Side-chain recognition between a nanobody and a putative pre-16S rRNA nuclease

The target is a putative pre-16S rRNA nuclease from the Parcubacteria group, or possibly one domain of it: MKLLAIDWGEKRLGLAISQDEKWAFPWKVLEITGLTKAIEAISEIIEAEKIETLVIGLPIGLNGKDTEQTSRIREIVADLRNVLEVPVETVDERLTSEAAEKLNLESGKTKGPTDAVAAAQILETFLQQKNS

The starting binder is a nanobody, numbered sequentially along its chain: QVQLVESGGGLVQPGGSLRLSCAASGFTFSITLMAWFRQAPGKEREGVSWLNIELGIATYVDSVKDRFTISRHNANNTVYLQMNMLKPEDTAIYYCAALVMTFTSGPNLFHQYWGQGTQVTVSS

This is the structural model for those sequences.
């Protein structure tokens, strides 16, 4: 099953892809100019890469309660479910390794697509839950 | 002391071929993925090919599928990108990346390491 995961930020989407349900690959980052344009871009990617499931991270607060950002992402997920023909699944981001996103590279101080790595951690979390 | 060193970039005519190399050294952990990313002028850096080291499985984005081949030399921790049928839109700085995943009882942790990049220019 081919999967796409999204770290849905305010200004950027981090993207990760899996073709074998075993490993997530950080792919790229898209700039957001609006929800409609973001949904169109996601739909085009789903068609081009033959994605079968979309995975979205939910930024639930550390106390287990929804924040304002959590509520916004839940609304986006609802919109995606109404528009897209593929399943849209969610992952609780308290379970992801956000600490690894804050770690700088120890050498080679080259900017990588950090949001894409965040999306890969979301997708890895989904795959672990699915395969347990 | 982790180091990734790319080589093999250069100027080539459309339809030509180049072979990029990436030598990884100084890793104390097993590398999970080796990848090639590229950054075209005025664009964001994006992944084009990945190699899962344990499984030997290669992945490509559609725009390079059937033209690019990622492979590995076992003895040297060296990864190659054979680029055939090159087009002007393949012009970019190509970066080697190594991703190390640490398995935990919770979510997996990804650490990323990058090379300095090698220029590939496709023009007549």
């Amino acid at each position: 099953m081919k999967l796409l995961a999204i770290d849905w930020g305010e200004k950027r989407l981090g993207l990760a892809i899996s073709q074998d349900e075993k490993w997530a690959f950080p792919w790229k980052v898209l700039e957001i100019t609006g929800l409609t344009k973001a949904i169109e871009a996601i739909s085009e990617i789903i068609e081009a890469e033959k994605i079968e499931t979309l995975v979205i991270g939910l930024p639930i607060g550390l106390n287990g309660k929804d924040t304002e950002q959590t509520s916004r992402i839940r609304e986006i997920v609802a919109d995606l479910r109404n528009v897209l023909e593929v399943p849209v699944e969610t992952v609780d981001e308290r379970l992801t390794s956000e600490a690894a996103e804050k770690l700088n590279l120890e050498s080679g101080k080259t900017k990588g697509p950090t949001d894409a790595v965040a999306a890969a951690q979301i997708l890895e979390t989904f795959l672990q839950q699915k395969n347990s | 002391q982790v180091q990734l060193v790319e080589s093999g970039g250069g100027l080539v005519q459309p339809g030509g071929s180049l072979r990029l190399s990436c030598a990884a050294s100084g890793f104390t952990f097993s590398i999970t993925l080796m990848a090639w990313f590229r950054q075209a002028p005025g664009k964001e850096r994006e992944g084009v090919s990945w190699l899962n080291i344990e499984l030997g499985i290669a992945t490509y984005v559609d725009s390079v599928k059937d033209r690019f081949t990622i492979s590995r030399h076992n003895a040297n921790n060296t990864v190659y990108l054979q680029m055939n049928m090159l087009k002007p839109e393949d012009t970019a700085i190509y970066y080697c990346a190594a991703l190390v995943m640490t398995f935990t009882s919770g979510p997996n942790l990804f650490h990323q390491y990058w090379g300095q990049g090698t220029q590939v220019t496709v023009s007549s």

The site has two main parts. A target loop and strand from K22 to K28, including the aromatic W23, F25 and W27, face the binder's CDR1, CDR2 and framework. Helices bearing target L95, T96, A120 and E124 face CDR3. All structures and effects on binding here come from computational prediction, not measurement. Each design is built on, and compared with, the best so far, called the incumbent.

The first design swaps F103L and Q112M in CDR3 and outperforms the starting binder in silico. Binder Q112 only grazes the target, whereas methionine packs against target P26 and V117, plausibly a better match for these nonpolar residues. Binder position 103 gives up its contact with target W23. Both swaps are kept, though their contributions cannot be separated.

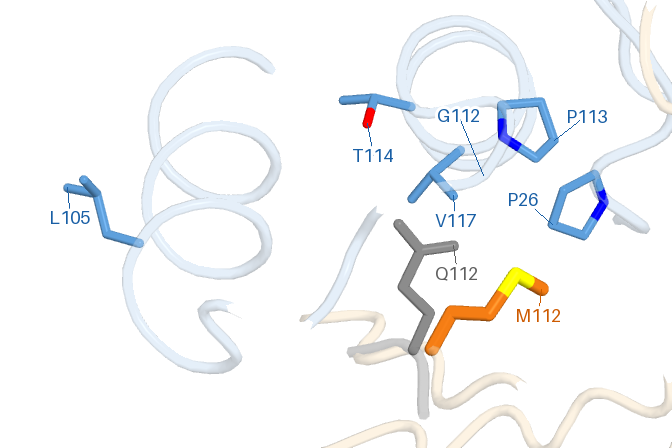
Q112M near target P26 and V117, with the old side chain in gray, the new one in orange and target residues in blue. These views use one predicted model apiece and draw its polar contacts as dashes; the text goes by what most predictions agree on, which may be fewer bonds.

With W50L and L55R in CDR2, the design ranks far worse, and no reliable binding arrangement emerges. In the incumbent, binder W50 lies against target I17, F25 and W27 and hydrogen-bonds to the backbone of P26, while binder L55 rests on target W23. Leucine offers neither tryptophan's broad face nor its side-chain donor, but the arginine may also contribute.

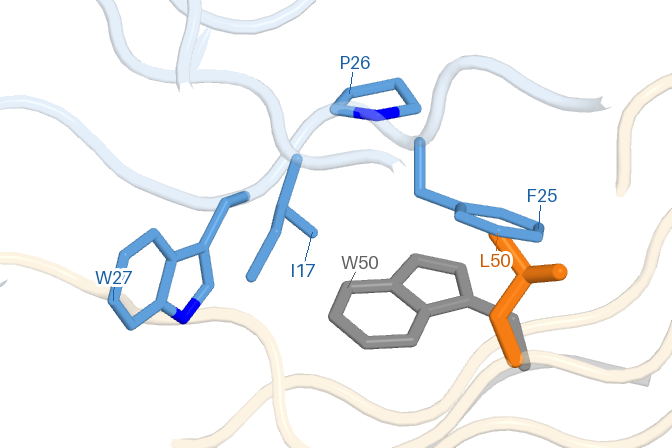
W50L laid onto the incumbent's pose, beside target I17, F25, P26 and W27.

Swapping L33Q in CDR1 and H111R in CDR3 is predicted to improve binding. Glutamine packs on target F25 as leucine did, and arginine has less contact with target L103 and S107 than histidine had. Binder F110 gains a contact with target A24, but these shifts do not clearly explain the result. This design becomes the incumbent.

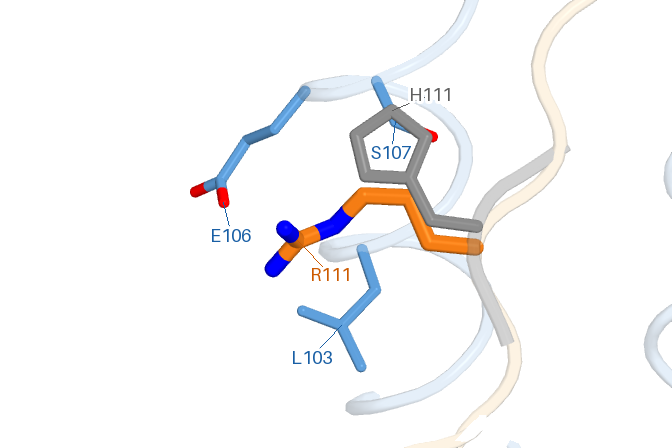
H111R near target L103, E106 and S107.

The pair Q33M and M101F underperforms in silico. Both new side chains reach target W23, and methionine retains the contact with F25. Elsewhere, binder W50 loses its hydrogen bond, L55 leaves target W23, and F110 leaves target E124. Crowding around W23 may disturb the existing fit, and both swaps are dropped.

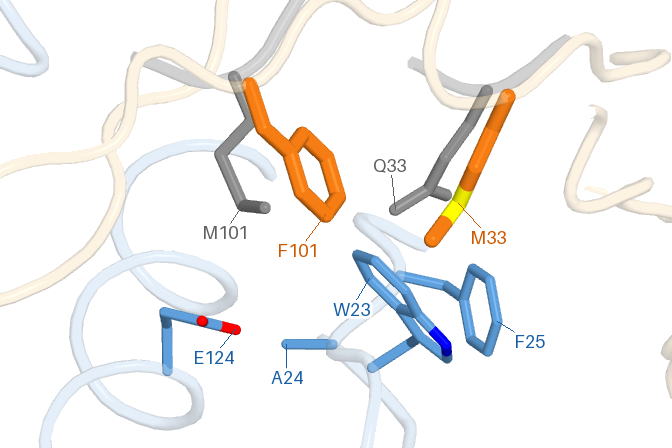
Q33M and M101F with target W23, A24, F25 and E124.

On its own, the CDR3 swap P107T ranks worse. Proline packs against target L95 and T96, and threonine replaces that packing with a hydrogen bond to the L95 backbone. In this setting, the bond apparently does not repay the lost surface contact.

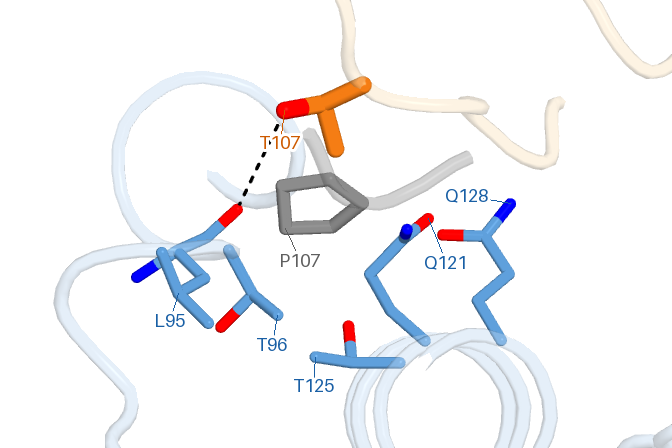
P107T beside target L95 and T96.

Combining W50V with L109N is predicted to impair binding severely, leaving the complex without a dependable pose. Valine is much too small to span the patch that W50 covers. Asparagine also puts a polar group where binder L109 meets the nonpolar target A99 and L103, so either swap could matter.

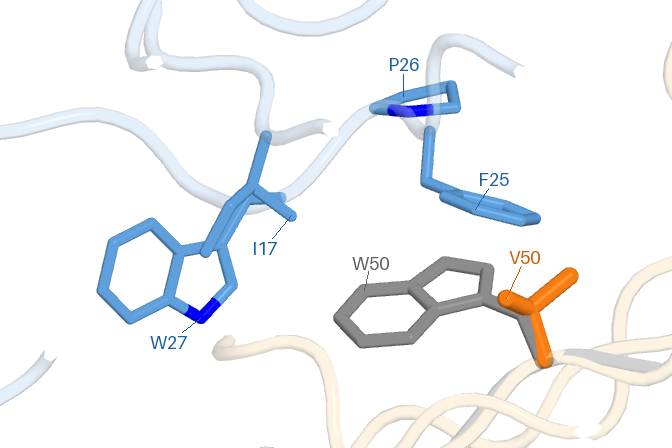
W50V superposed on the incumbent's pose, with target I17, F25, P26 and W27.

A design carrying W50Q and N52G also ranks far worse, and its placement is uncertain. Glutamine can donate a hydrogen bond but has no aromatic face for target F25 and W27. Glycine removes the side chain with which binder N52 touches target W23.

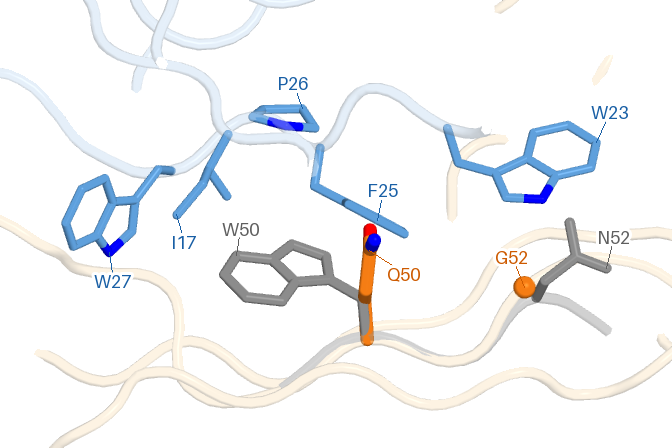
W50Q and N52G laid onto the incumbent's pose, near target W23, F25, P26 and W27.

W50L together with T59A underperforms by a wide margin in silico, again without a trustworthy pose. Alanine shortens a binder side chain that packs on target Q19 and F25. Although W50 is never changed alone, its removal is common to these collapses, which suggests that it anchors the interface.

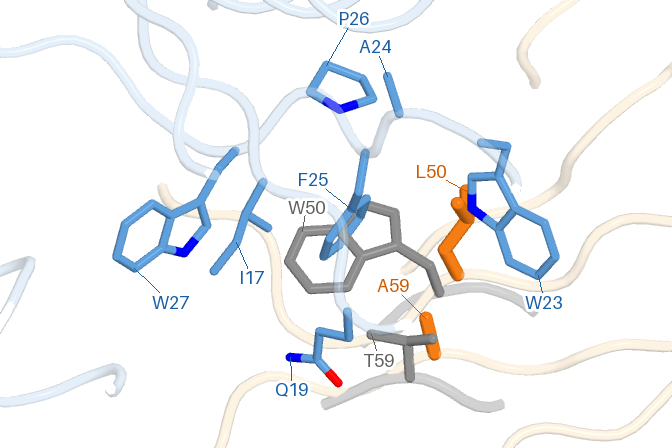
W50L and T59A with target I17, Q19, F25 and W27.

The single swap L55D is predicted to improve binding. Leucine simply packs on target W23. Aspartate keeps that contact, hydrogen-bonds to W23 and forms a salt bridge with target K22. A short acidic side chain thus seems well suited to a loop offering both a donor and a positive charge. Binder F110 loses its contact with target A24, and D55 joins the incumbent.

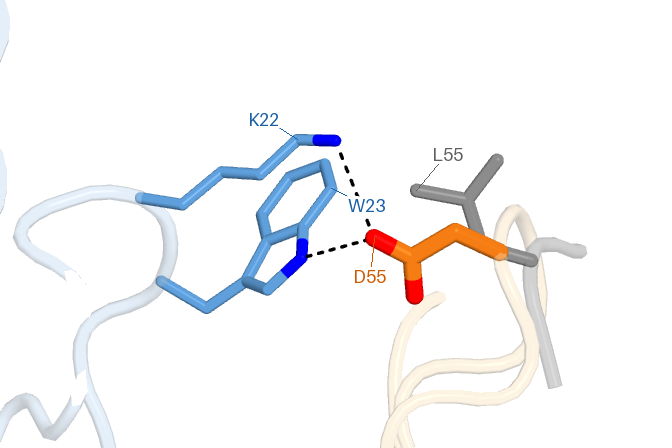
L55D beside target K22 and W23.

With L99I and N108P in CDR3, the design ranks better. Isoleucine packs against target P26, which leucine only brushes. Proline gives up asparagine's hydrogen bonds with target Q121 and E124 and instead rests against E124. Closer packing or a stiffer loop could explain the gain, and both swaps go forward.

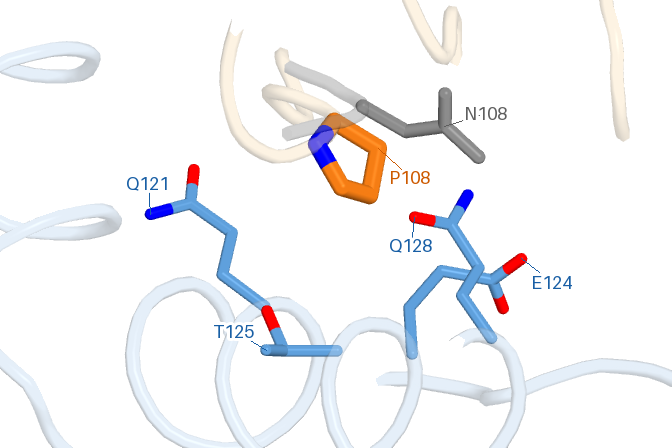
N108P with target Q121, E124, T125 and Q128.

The swaps F110L and R111L underperform in silico. Binder F110 lies across target A120, Q121 and E124 and makes a backbone hydrogen bond with Q121, whereas leucine retains only the contact with A120. At binder position 111, leucine still touches target L103 but loses arginine's bond to the target S107 backbone. New contacts from binder P108 and Y113 apparently fail to compensate.

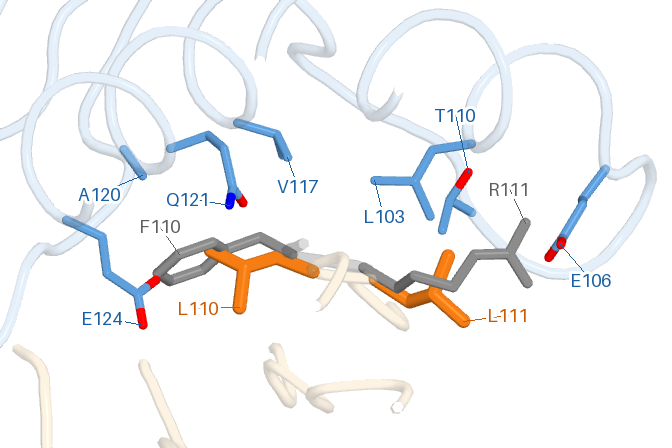
F110L and R111L near target L103, A120, Q121 and E124.

Pairing F110L with Y113R ranks far worse. Here leucine touches only target Q121, and the new arginine finds no lasting partner, though tyrosine had little contact either. Binder M101 and P108 both leave target E124, and binder D62 approaches the like-charged target E49. The grip on the helix appears to loosen.

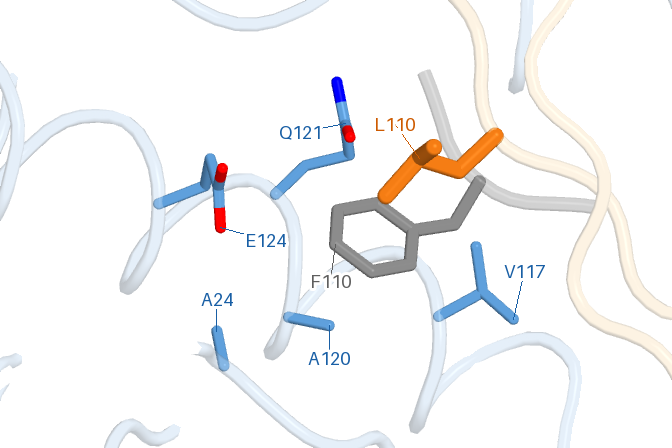
F110L with target V117, A120, Q121 and E124.

P108R with F110N is predicted to impair binding. Arginine forms a salt bridge with target E124 and a backbone hydrogen bond with S97. However, asparagine touches target V117 and Q121 without reaching A120 or E124, and binder P107 leaves target T96. The added polar bonds may not offset the lost packing.

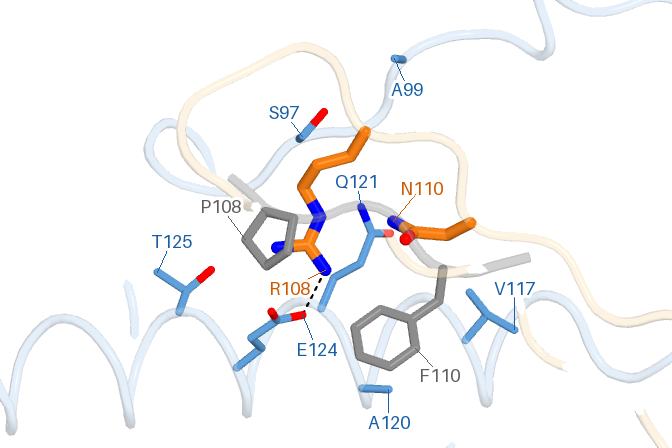
P108R and F110N near target S97, V117, Q121 and E124.

The design with M101H and P108Q ranks worse. Methionine and proline both pack on target E124, while their more polar replacements merely skim it. Binder F110 and W114 lose hydrogen bonds with target Q121 and K111, respectively, and binder P107 leaves target T96, suggesting that the disturbance spreads along CDR3.

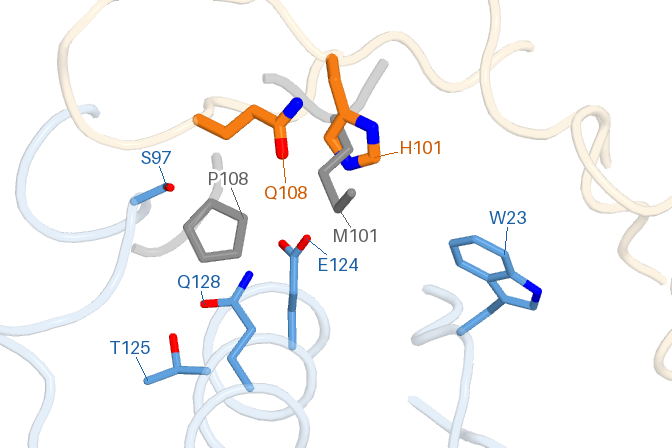
M101H and P108Q with target E124, T125 and Q128.

Swapping P107T and F110R leaves predicted binding about unchanged. Arginine trades phenylalanine's packing for a salt bridge with target E124 and a hydrogen bond to the A24 backbone. Threonine contacts target S97 where proline met T96, and binder M101, P108 and L109 lose packing contacts. Gains and losses seem to balance, and the incumbent stays.

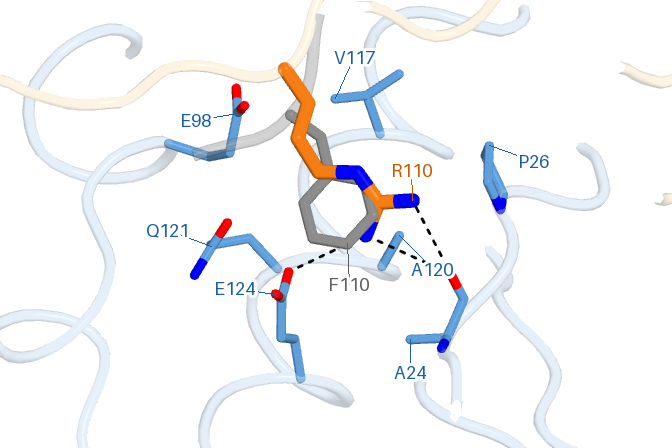
F110R near target A24, A120, Q121 and E124.

I57L in CDR2, combined with P107T, outperforms the incumbent in silico. Isoleucine has no consistent contact, whereas leucine packs on target K22 and W23. Threonine now lies against target L95, T96 and A99, where proline touches only T96, although binder M101 leaves target E124. Both swaps are kept. Since P107T alone ranks worse in an earlier background, either leucine supplies the gain or threonine's value depends on its neighbors.

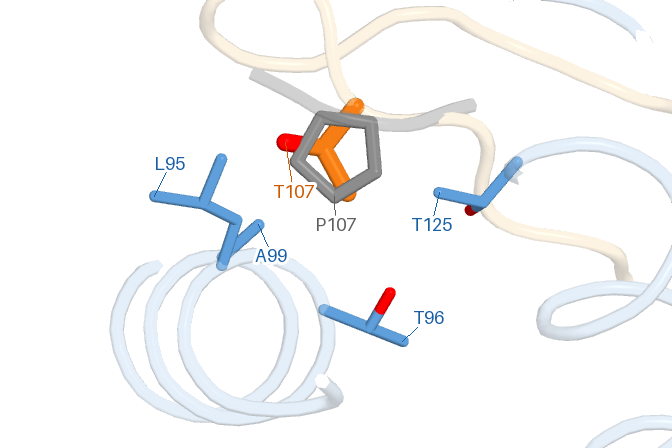
P107T with target L95, T96 and A99.

This design is the best overall and ranks far better than the start, with a confidently predicted interface. It carries L33Q, L55D, I57L, L99I, F103L, P107T, N108P, H111R and Q112M: QVQLVESGGGLVQPGGSLRLSCAASGFTFSITQMAWFRQAPGKEREGVSWLNIEDGLATYVDSVKDRFTISRHNANNTVYLQMNMLKPEDTAIYYCAAIVMTLTSGTPLFRMYWGQGTQVTVSS

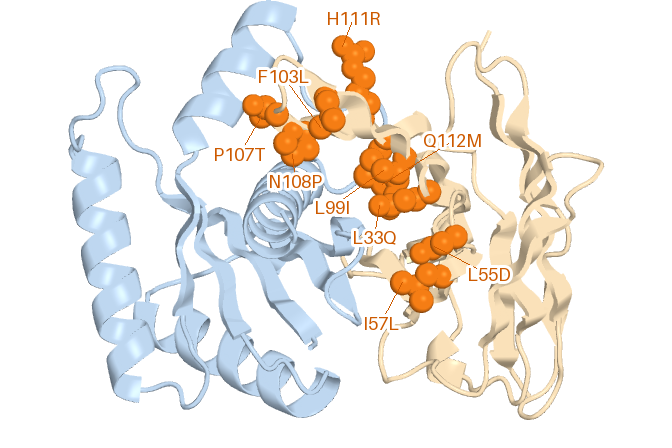
The final complex, with the target in pale blue, the binder in pale orange and side chains that differ from the start as orange spheres.

Against this target, the predictions favor tryptophan at binder position 50, covering target I17, F25 and W27 and bonding to the P26 backbone. Beside it, the framework holds the strand through backbone bonds from binder G47 to target W27 and a salt bridge from binder E46 to target K28. At target K22 and W23, aspartate at binder 55 is the one gain traced to a single swap, and the best design adds leucine at 57.

In CDR3, the favored designs place nonpolar side chains at binder 99 and 112 against target P26, proline at 108 against target E124, and phenylalanine at 110 across target A120, Q121 and E124. Arginine at 110 appears tolerable in the one pairing tried, and threonine at 107 depends on context. The predictions argue against replacing W50 with smaller residues, putting leucine or asparagine at 110, crowding target W23 from binder 33 and 101, or making 101 and 108 more polar, although each of these lessons rests on paired swaps.